The target is a bacterial GrpB family protein. Its site is mostly helical, with nonpolar side chains flanked by charged ones.

Target sequence: MTGSEPAGSERYGGGAIVIHDYDPRWPARFAEERARIQAALGDLVVTIEHIGSTSVVGLAAKPIIDLLVGVRGLDEARAAAVQPMRALGYVYVAEYESWLPDEMLFRKGPPGPWTHHAHLMEPTGGRWEEYTLPRDYLRRNPEVARAYGQLKKSLALVFEDDIAGFRRAKRPFLEVILKRAREERART

The binder is a 67-residue minibinder with two helices. Its starting sequence: MDDDDDDDDDDDDEEAEEFKKRVRDWIRALDRSSYSAKAREQAKKNLRNALRVFPRLLDDSSRERRR

Predicted starting complex, target first:
Amino acid sequence: MTGSEPAGSERYGGGAIVIHDYDPRWPARFAEERARIQAALGDLVVTIEHIGSTSVVGLAAKPIIDLLVGVRGLDEARAAAVQPMRALGYVYVAEYESWLPDEMLFRKGPPGPWTHHAHLMEPTGGRWEEYTLPRDYLRRNPEVARAYGQLKKSLALVFEDDIAGFRRAKRPFLEVILKRAREERART
Amino acid sequence: MDDDDDDDDDDDDEEAEEFKKRVRDWIRALDRSSYSAKAREQAKKNLRNALRVFPRLLDDSSRERRR
Repeated sequence: MTGSEPAGSERYGGGAIVIHDYDPRWPARFAEERARIQAALGDLVVTIEHIGSTSVVGLAAKPIIDLLVGVRGLDEARAAAVQPMRALGYVYVAEYESWLPDEMLFRKGPPGPWTHHAHLMEPTGGRWEEYTLPRDYLRRNPEVARAYGQLKKSLALVFEDDIAGFRRAKRPFLEVILKRAREERART
Repeated sequence: MDDDDDDDDDDDDEEAEEFKKRVRDWIRALDRSSYSAKAREQAKKNLRNALRVFPRLLDDSSRERRR
């Protein structure tokens, strides 16, 4: 099995950050996982959206599908969502809530590399649009999306396996994108 | 009015220049690295493209606020 696997394709922690060109299979991977999460969580789910860089056609990204899972109540999700999500193969990142108490984070991938992040929050909360507005802006502005993807490839080389430095370097660019998206929405 | 320290245009220009400075610093870091010439040149090309695109977004945002 080892000789047929792509070398270094999903390395974390001690390995290089790898940014892939856009993969047209990513929307189908989202839809498959959306259906699994919807079935597992039932009426707790209000809506599920494809977010993050894999939700933007043509945008180079790490091949990790980000799902924004709108739940009807986050306290209910804390009581009821953890075991069904684990049954789908997710790891609950409970410590994430010490930084962002309005969002639960689940990650799926082991024993292989991470493949999906599920972000559970109430859709009426103020942070929902921090995920959806940058996505929508980049979808409408493909030159910006391409430049952002190319930037991420270069930052992966500058920072190598310094994931925290990579995230810090990206943040001002995402903040500008979000600011522009909010300004455009305010005109409508 | 014209001698106010609260000029929004000056603040936006400073944000755009800070973006440019960060990107130029990363280009210089690649010049000092031990990466192959091919890897450095591709990364610099992408960073130069970011210098063209992202400061413009900051400038456009400033003009939108004034309108």

All structures and binding outcomes here are computed predictions, not measurements.

Does Phe54Ile strengthen, weaken or preserve binding? Phe54, in the binder's second helix, rests against the target's Val144, Ala147, Tyr148, Phe173 and Ile177. The swap weakens it, by this estimate. Isoleucine keeps only Ala147 and Phe173, and the binder shifts, probably because the smaller side chain fills this nonpolar patch less well.

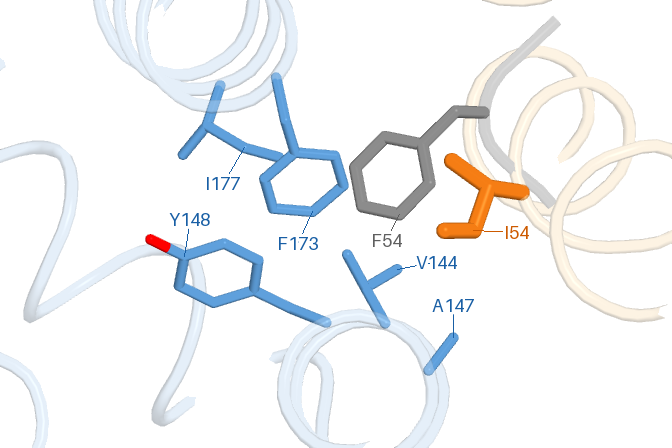
Phe54Ile by the target's Val144, Ala147, Tyr148, Phe173 and Ile177, with the old side chain gray, the new one orange and target residues blue. Each close-up shows one of several predicted models, with close polar atoms joined by dashes; the text goes by what most predictions agree on, which may be fewer bonds.

Is the Glu14Arg candidate a better binder than the starting design? Glu14, in the first helix, has no lasting contact with the target. Yes, it is predicted to be far better, and the swap is kept. Arg14 makes no lasting contact either, though elsewhere the binder's Ala50 gains the target's Leu151, Leu57 gains Tyr137, and some other contacts go. A positive charge may steady the helix beside the binder's very acidic opening stretch.

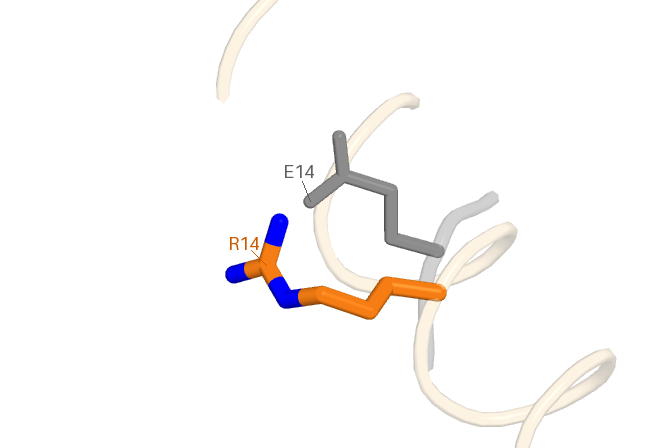
Glu14Arg, with no target residue near enough to draw.

Is Ala39Thr/Phe54Ile tolerated without loss of affinity? In the second helix, Ala39 grazes the target's Leu157, while Phe54 now lies against Pro172, Phe173 and Val176. No, predicted affinity is lost. Thr39 still only grazes Leu157, and Ile54 retains just Phe173. The reduced packing is a plausible cause, though this candidate alone cannot separate the swaps.

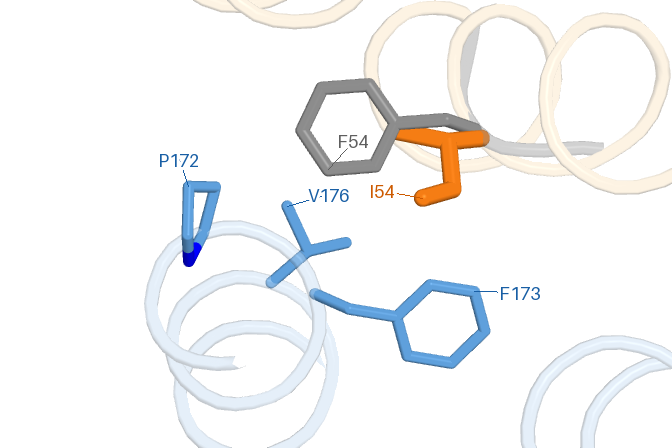
Phe54Ile by the target's Pro172, Phe173 and Val176.

Where does Ala43Gln/Phe54Ile land relative to the best design so far? Ala43, in the second helix, sits against the target's Ser154 and hydrogen-bonds to it through the backbone; Phe54 covers the same nonpolar patch. It lands far below in the prediction. No reliable binding arrangement emerges, so new contacts cannot be read. Glutamine may crowd Ser154, but its share of the loss is unknown.

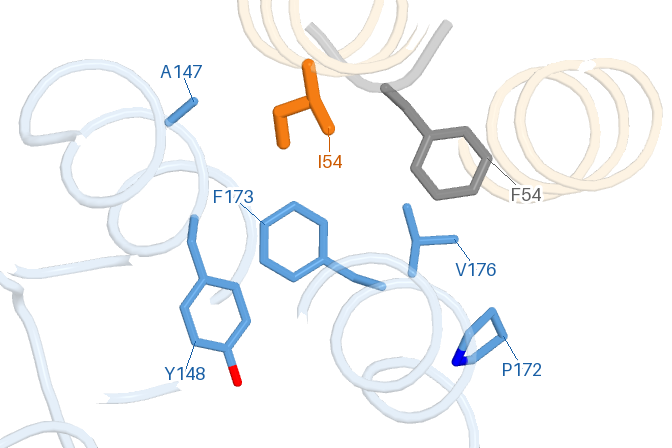
Phe54Ile by the target's Ala147, Tyr148, Pro172, Phe173 and Val176.

What is the best estimate of how Asp60Asn affects binding? Asp60, late in the second helix, brushes the target's Arg180. Binding weakens greatly, by this estimate. Asn60 also brushes Arg180, but the binder shifts and its Tyr35 loses hydrogen bonds to the target's Leu157 backbone and Glu160. A negative charge near Arg180 may help hold the binder in place.

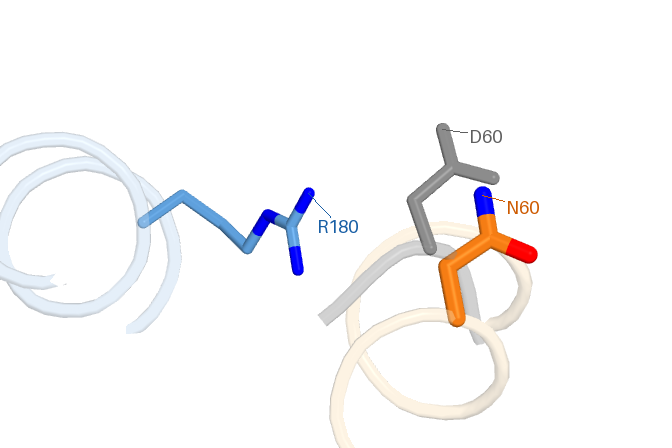
Asp60Asn by the target's Arg180.

Does Asn46Ile make a better binder than the best design so far? Asn46, in the second helix, lies against the target's Gln150. No, it is predicted to be a much poorer one. The binder docks differently, with Ile46 against Ser154 and Leu155. A polar side chain probably suits the Gln150 edge, whereas isoleucine favors less polar surroundings.

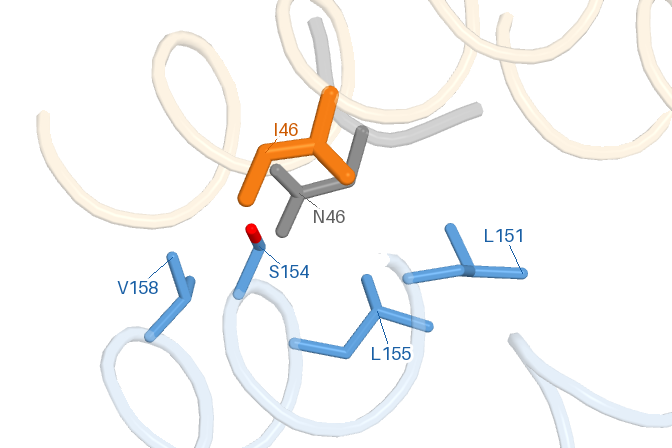
Asn46Ile, with the old binder laid onto the new pose, by the target's Leu151, Ser154, Leu155 and Val158.

Can the binder take Leu57Met without losing affinity? Leu57, in the second helix, nestles against the target's Tyr137, Val144 and Val176. No, expected affinity falls sharply. Methionine keeps these partners and adds Ile177 and Arg180, but the binder's Phe54 loses Pro172 and its Arg56 loses a salt bridge to Glu143. The longer, more flexible chain may unsettle its neighbors.

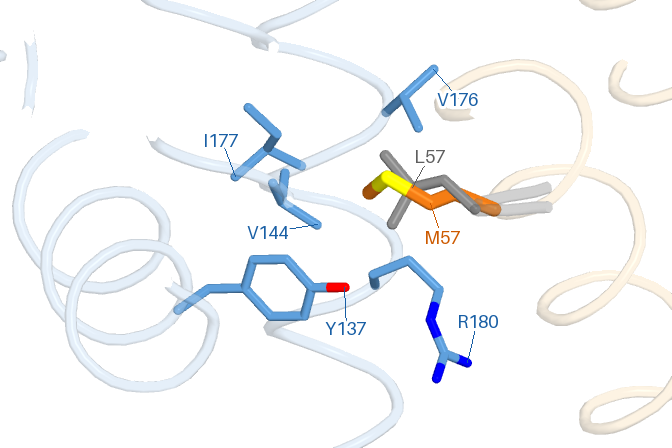
Leu57Met by the target's Tyr137, Val144, Val176, Ile177 and Arg180.

Where does Ala39Thr land on its own? Ala39 only skims the target's Leu157. It lands above the best design so far in the prediction, and is carried forward. Threonine likewise skims Leu157, and the binder's Ala43 loses its packing against Ser154, so the contacts do not explain the gain. The result does point to Phe54Ile as the liability in their earlier pairing.

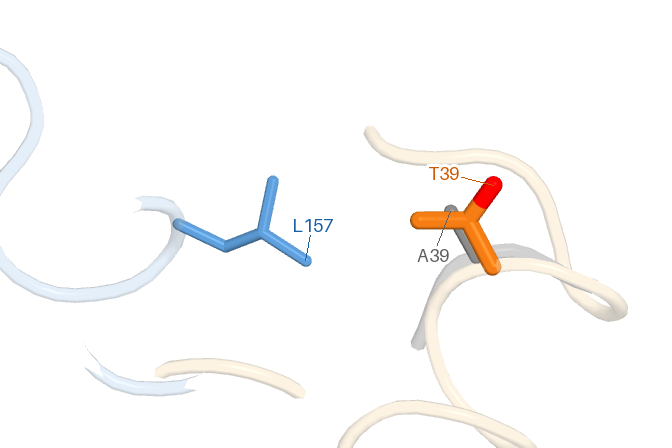
Ala39Thr by the target's Leu157.

Does Ala29Val strengthen, weaken or preserve binding? Ala29, in the first helix, is just within reach of the target's Val158. It weakens binding, by this estimate. Valine makes fuller contact with Val158, but its branched side chain suits a helix less well than alanine, which may outweigh that.

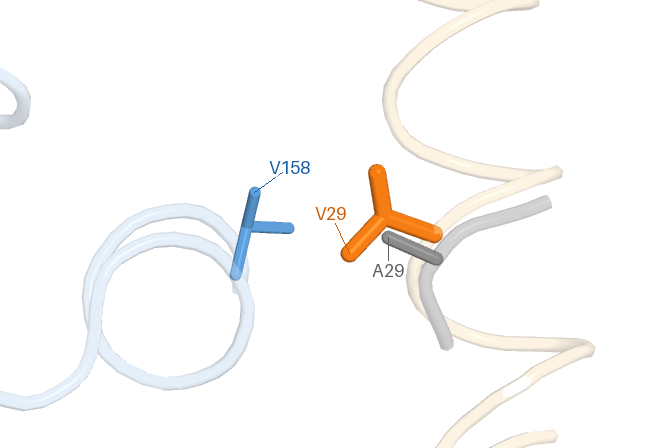
Ala29Val by the target's Val158.

Is the Pro55Val/Asp60Glu candidate a better binder than the best design so far? Pro55, in the second helix, has no lasting target contact; Asp60 now forms a salt bridge with the target's Lys179 but sits near the like-charged Glu183. Yes, it is predicted to be better, and both swaps stay. Val55 remains off the target, while Glu60 lies against Arg180 and forms a salt bridge with it. Glutamate's longer reach and the removal of a helix-straining proline could each help.

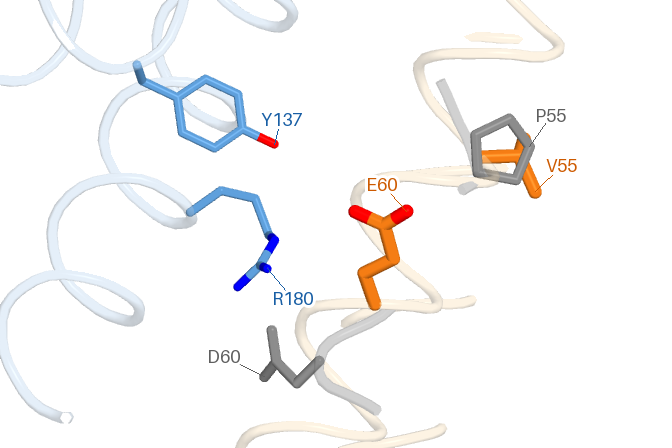
Asp60Glu and Pro55Val, with the old binder laid onto the new pose, by the target's Tyr137 and Arg180.

Is Asp2Ser/Arg67Gln tolerated without loss of affinity? At the binder's two ends, Asp2 has no regular partner and Arg67 lies near the target's like-charged Arg187. Yes, predicted affinity is about unchanged, and the swaps are not kept. Neither new residue holds a contact, and any repulsion at the loose tail was probably minor.

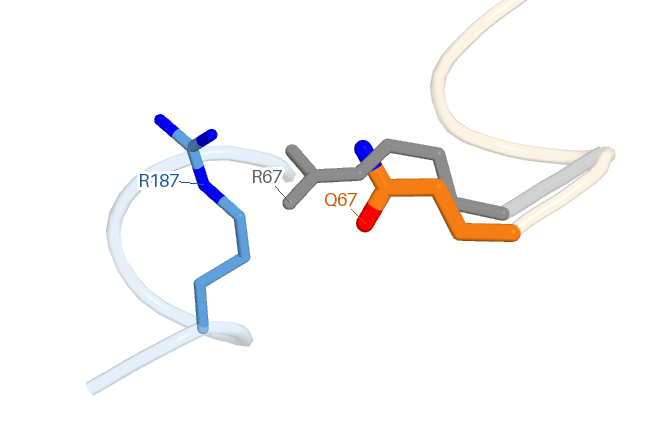
Arg67Gln by the target's Arg187.

Where does Asp12Ala/Arg22Asp land? In the first helix, Asp12 forms a salt bridge with the target's Lys179, and Arg22 grazes Arg168 and Pro172. It is modelled as on par, so the best design so far stands. Neither replacement keeps a target contact, while the binder's Arg65 gains a salt bridge to Glu183, which may compensate.

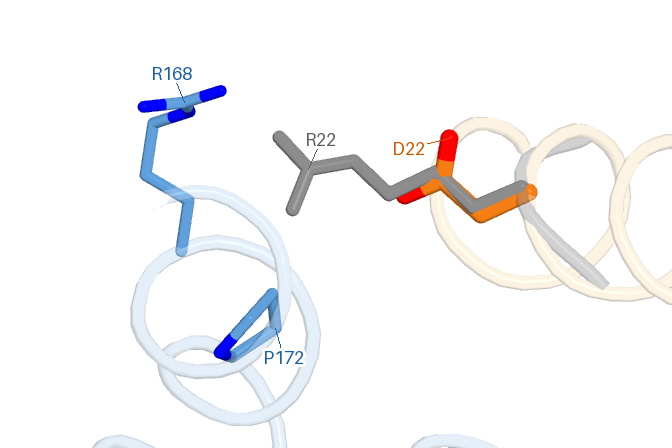
Arg22Asp by the target's Arg168 and Pro172.

How does Asp12Ala/Ser62Leu affect binding? Asp12 pairs with the target's Lys179, and Ser62, in the second helix, has no lasting partner. Binding is preserved, by this estimate, and neither swap is adopted. Both new residues stay off the target, suggesting that the Lys179 salt bridge is dispensable.

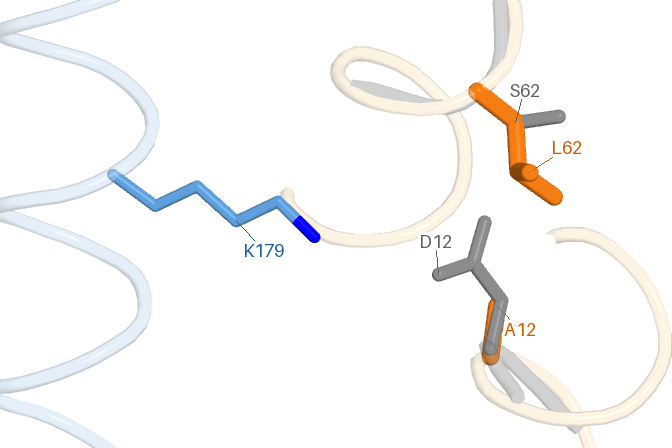
Asp12Ala and Ser62Leu, with the target's Lys179.

Does Ala43Ile give a better binder than the best design so far? Ala43 again sits against the target's Ser154, with a backbone hydrogen bond to it. No, it is predicted to be poorer. Isoleucine touches Ser154 and Leu157 but loses the hydrogen bond. As with glutamine, bulk here probably hinders the helix's close approach.

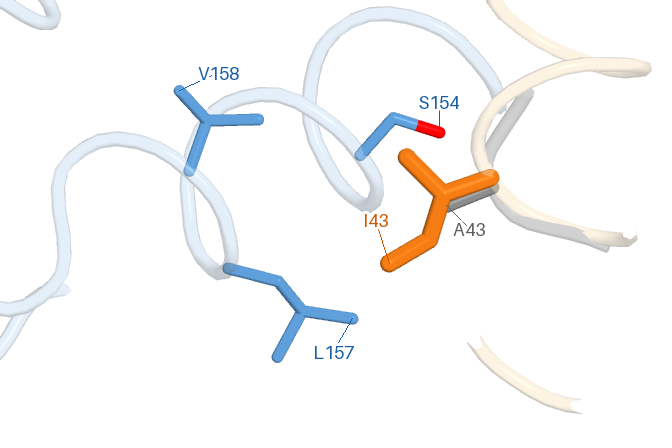
Ala43Ile by the target's Ser154, Leu157 and Val158.

Can the binder take Glu18Asp without losing affinity? Glu18, in the first helix, has no regular target contact. Yes, expected affinity is about the same, and the swap is set aside. Aspartate keeps the charge and also stays clear of the target, though the binder's Arg52 loses its salt bridge to Glu143.

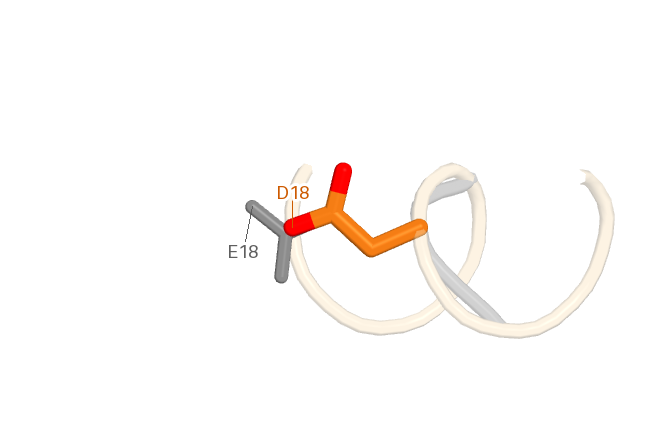
Glu18Asp, with no target residue near enough to draw.

Where does Lys45Ala/Phe54Ile land? Lys45, in the second helix, has no lasting target contact, while Phe54 covers the target's Pro172, Phe173 and Val176. It is on par in the prediction, and is not carried forward. Ala45 stays off the target, Ile54 holds Phe173 and Val176, and the binder's Glu64 gains a salt bridge to Arg180. Alanine or the swaps kept earlier may offset the smaller side chain, so the cost of Ile54 seems to depend on context.

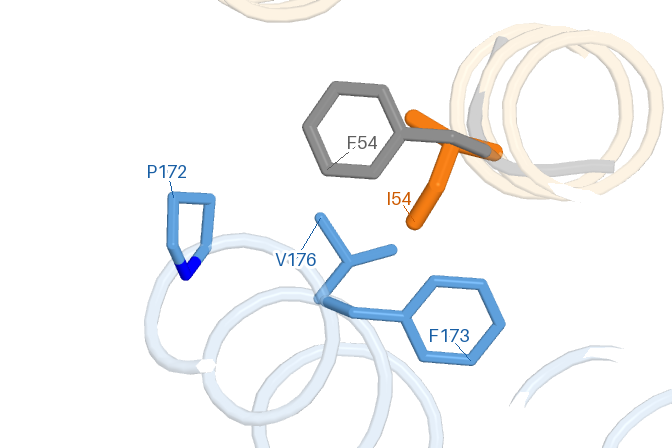
Phe54Ile by the target's Pro172, Phe173 and Val176.

Does Asp10Ala/Ser62Leu strengthen, weaken or preserve binding? Neither Asp10, in the first helix, nor Ser62 has a regular target partner. It preserves binding, by this estimate, and the best design so far stays. The replacements make no lasting contact either, which likely explains the indifference.

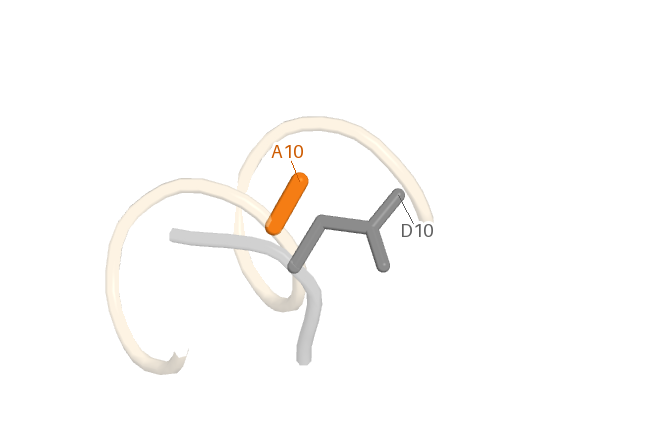
Asp10Ala, with no target residue near enough to draw.

The best design overall carries Glu14Arg/Ala39Thr/Pro55Val/Asp60Glu and is predicted to bind far better than the start, with a confidently modelled interface.

Final sequence: MDDDDDDDDDDDDREAEEFKKRVRDWIRALDRSSYSAKTREQAKKNLRNALRVFVRLLDESSRERRR

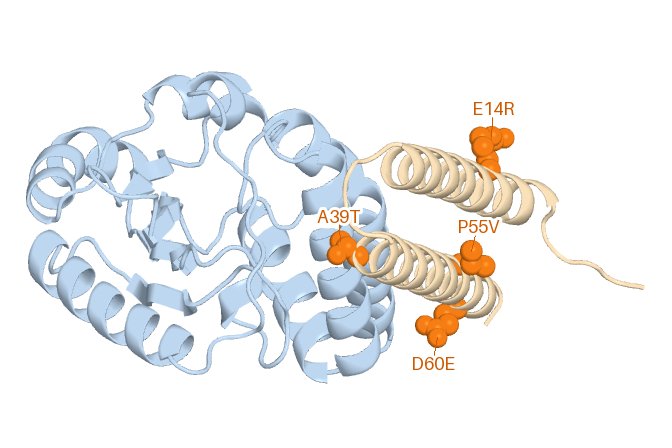
The whole final complex, with the target pale blue, the binder pale orange and side chains that differ from the start as orange spheres.

The predictions favor a nonpolar core, with the binder's Phe19, Trp26, Leu30, Val53, Phe54, Leu57 and Leu58 covering the target's Val144, Leu151, Leu155, Val158, Pro172, Phe173 and Val176. Phenylalanine is the safer choice at binder position 54, and leucine fares far better than methionine at 57.

Around that core, they favor alanine at binder positions 29 and 43, polar Asn46 beside the target's Gln150, and an acidic residue at 60 near Arg180. The binder's Tyr35 adds hydrogen bonds at the target's Leu157 and Glu160, and its Arg52 and Arg56 pair with Glu143. Arg14 and Thr39 help in the models with little or no direct contact.

The changes to avoid are added bulk at 29 or 43, a nonpolar replacement for Asn46 and loss of the charge at 60. Touching more of the target does not by itself improve predicted binding.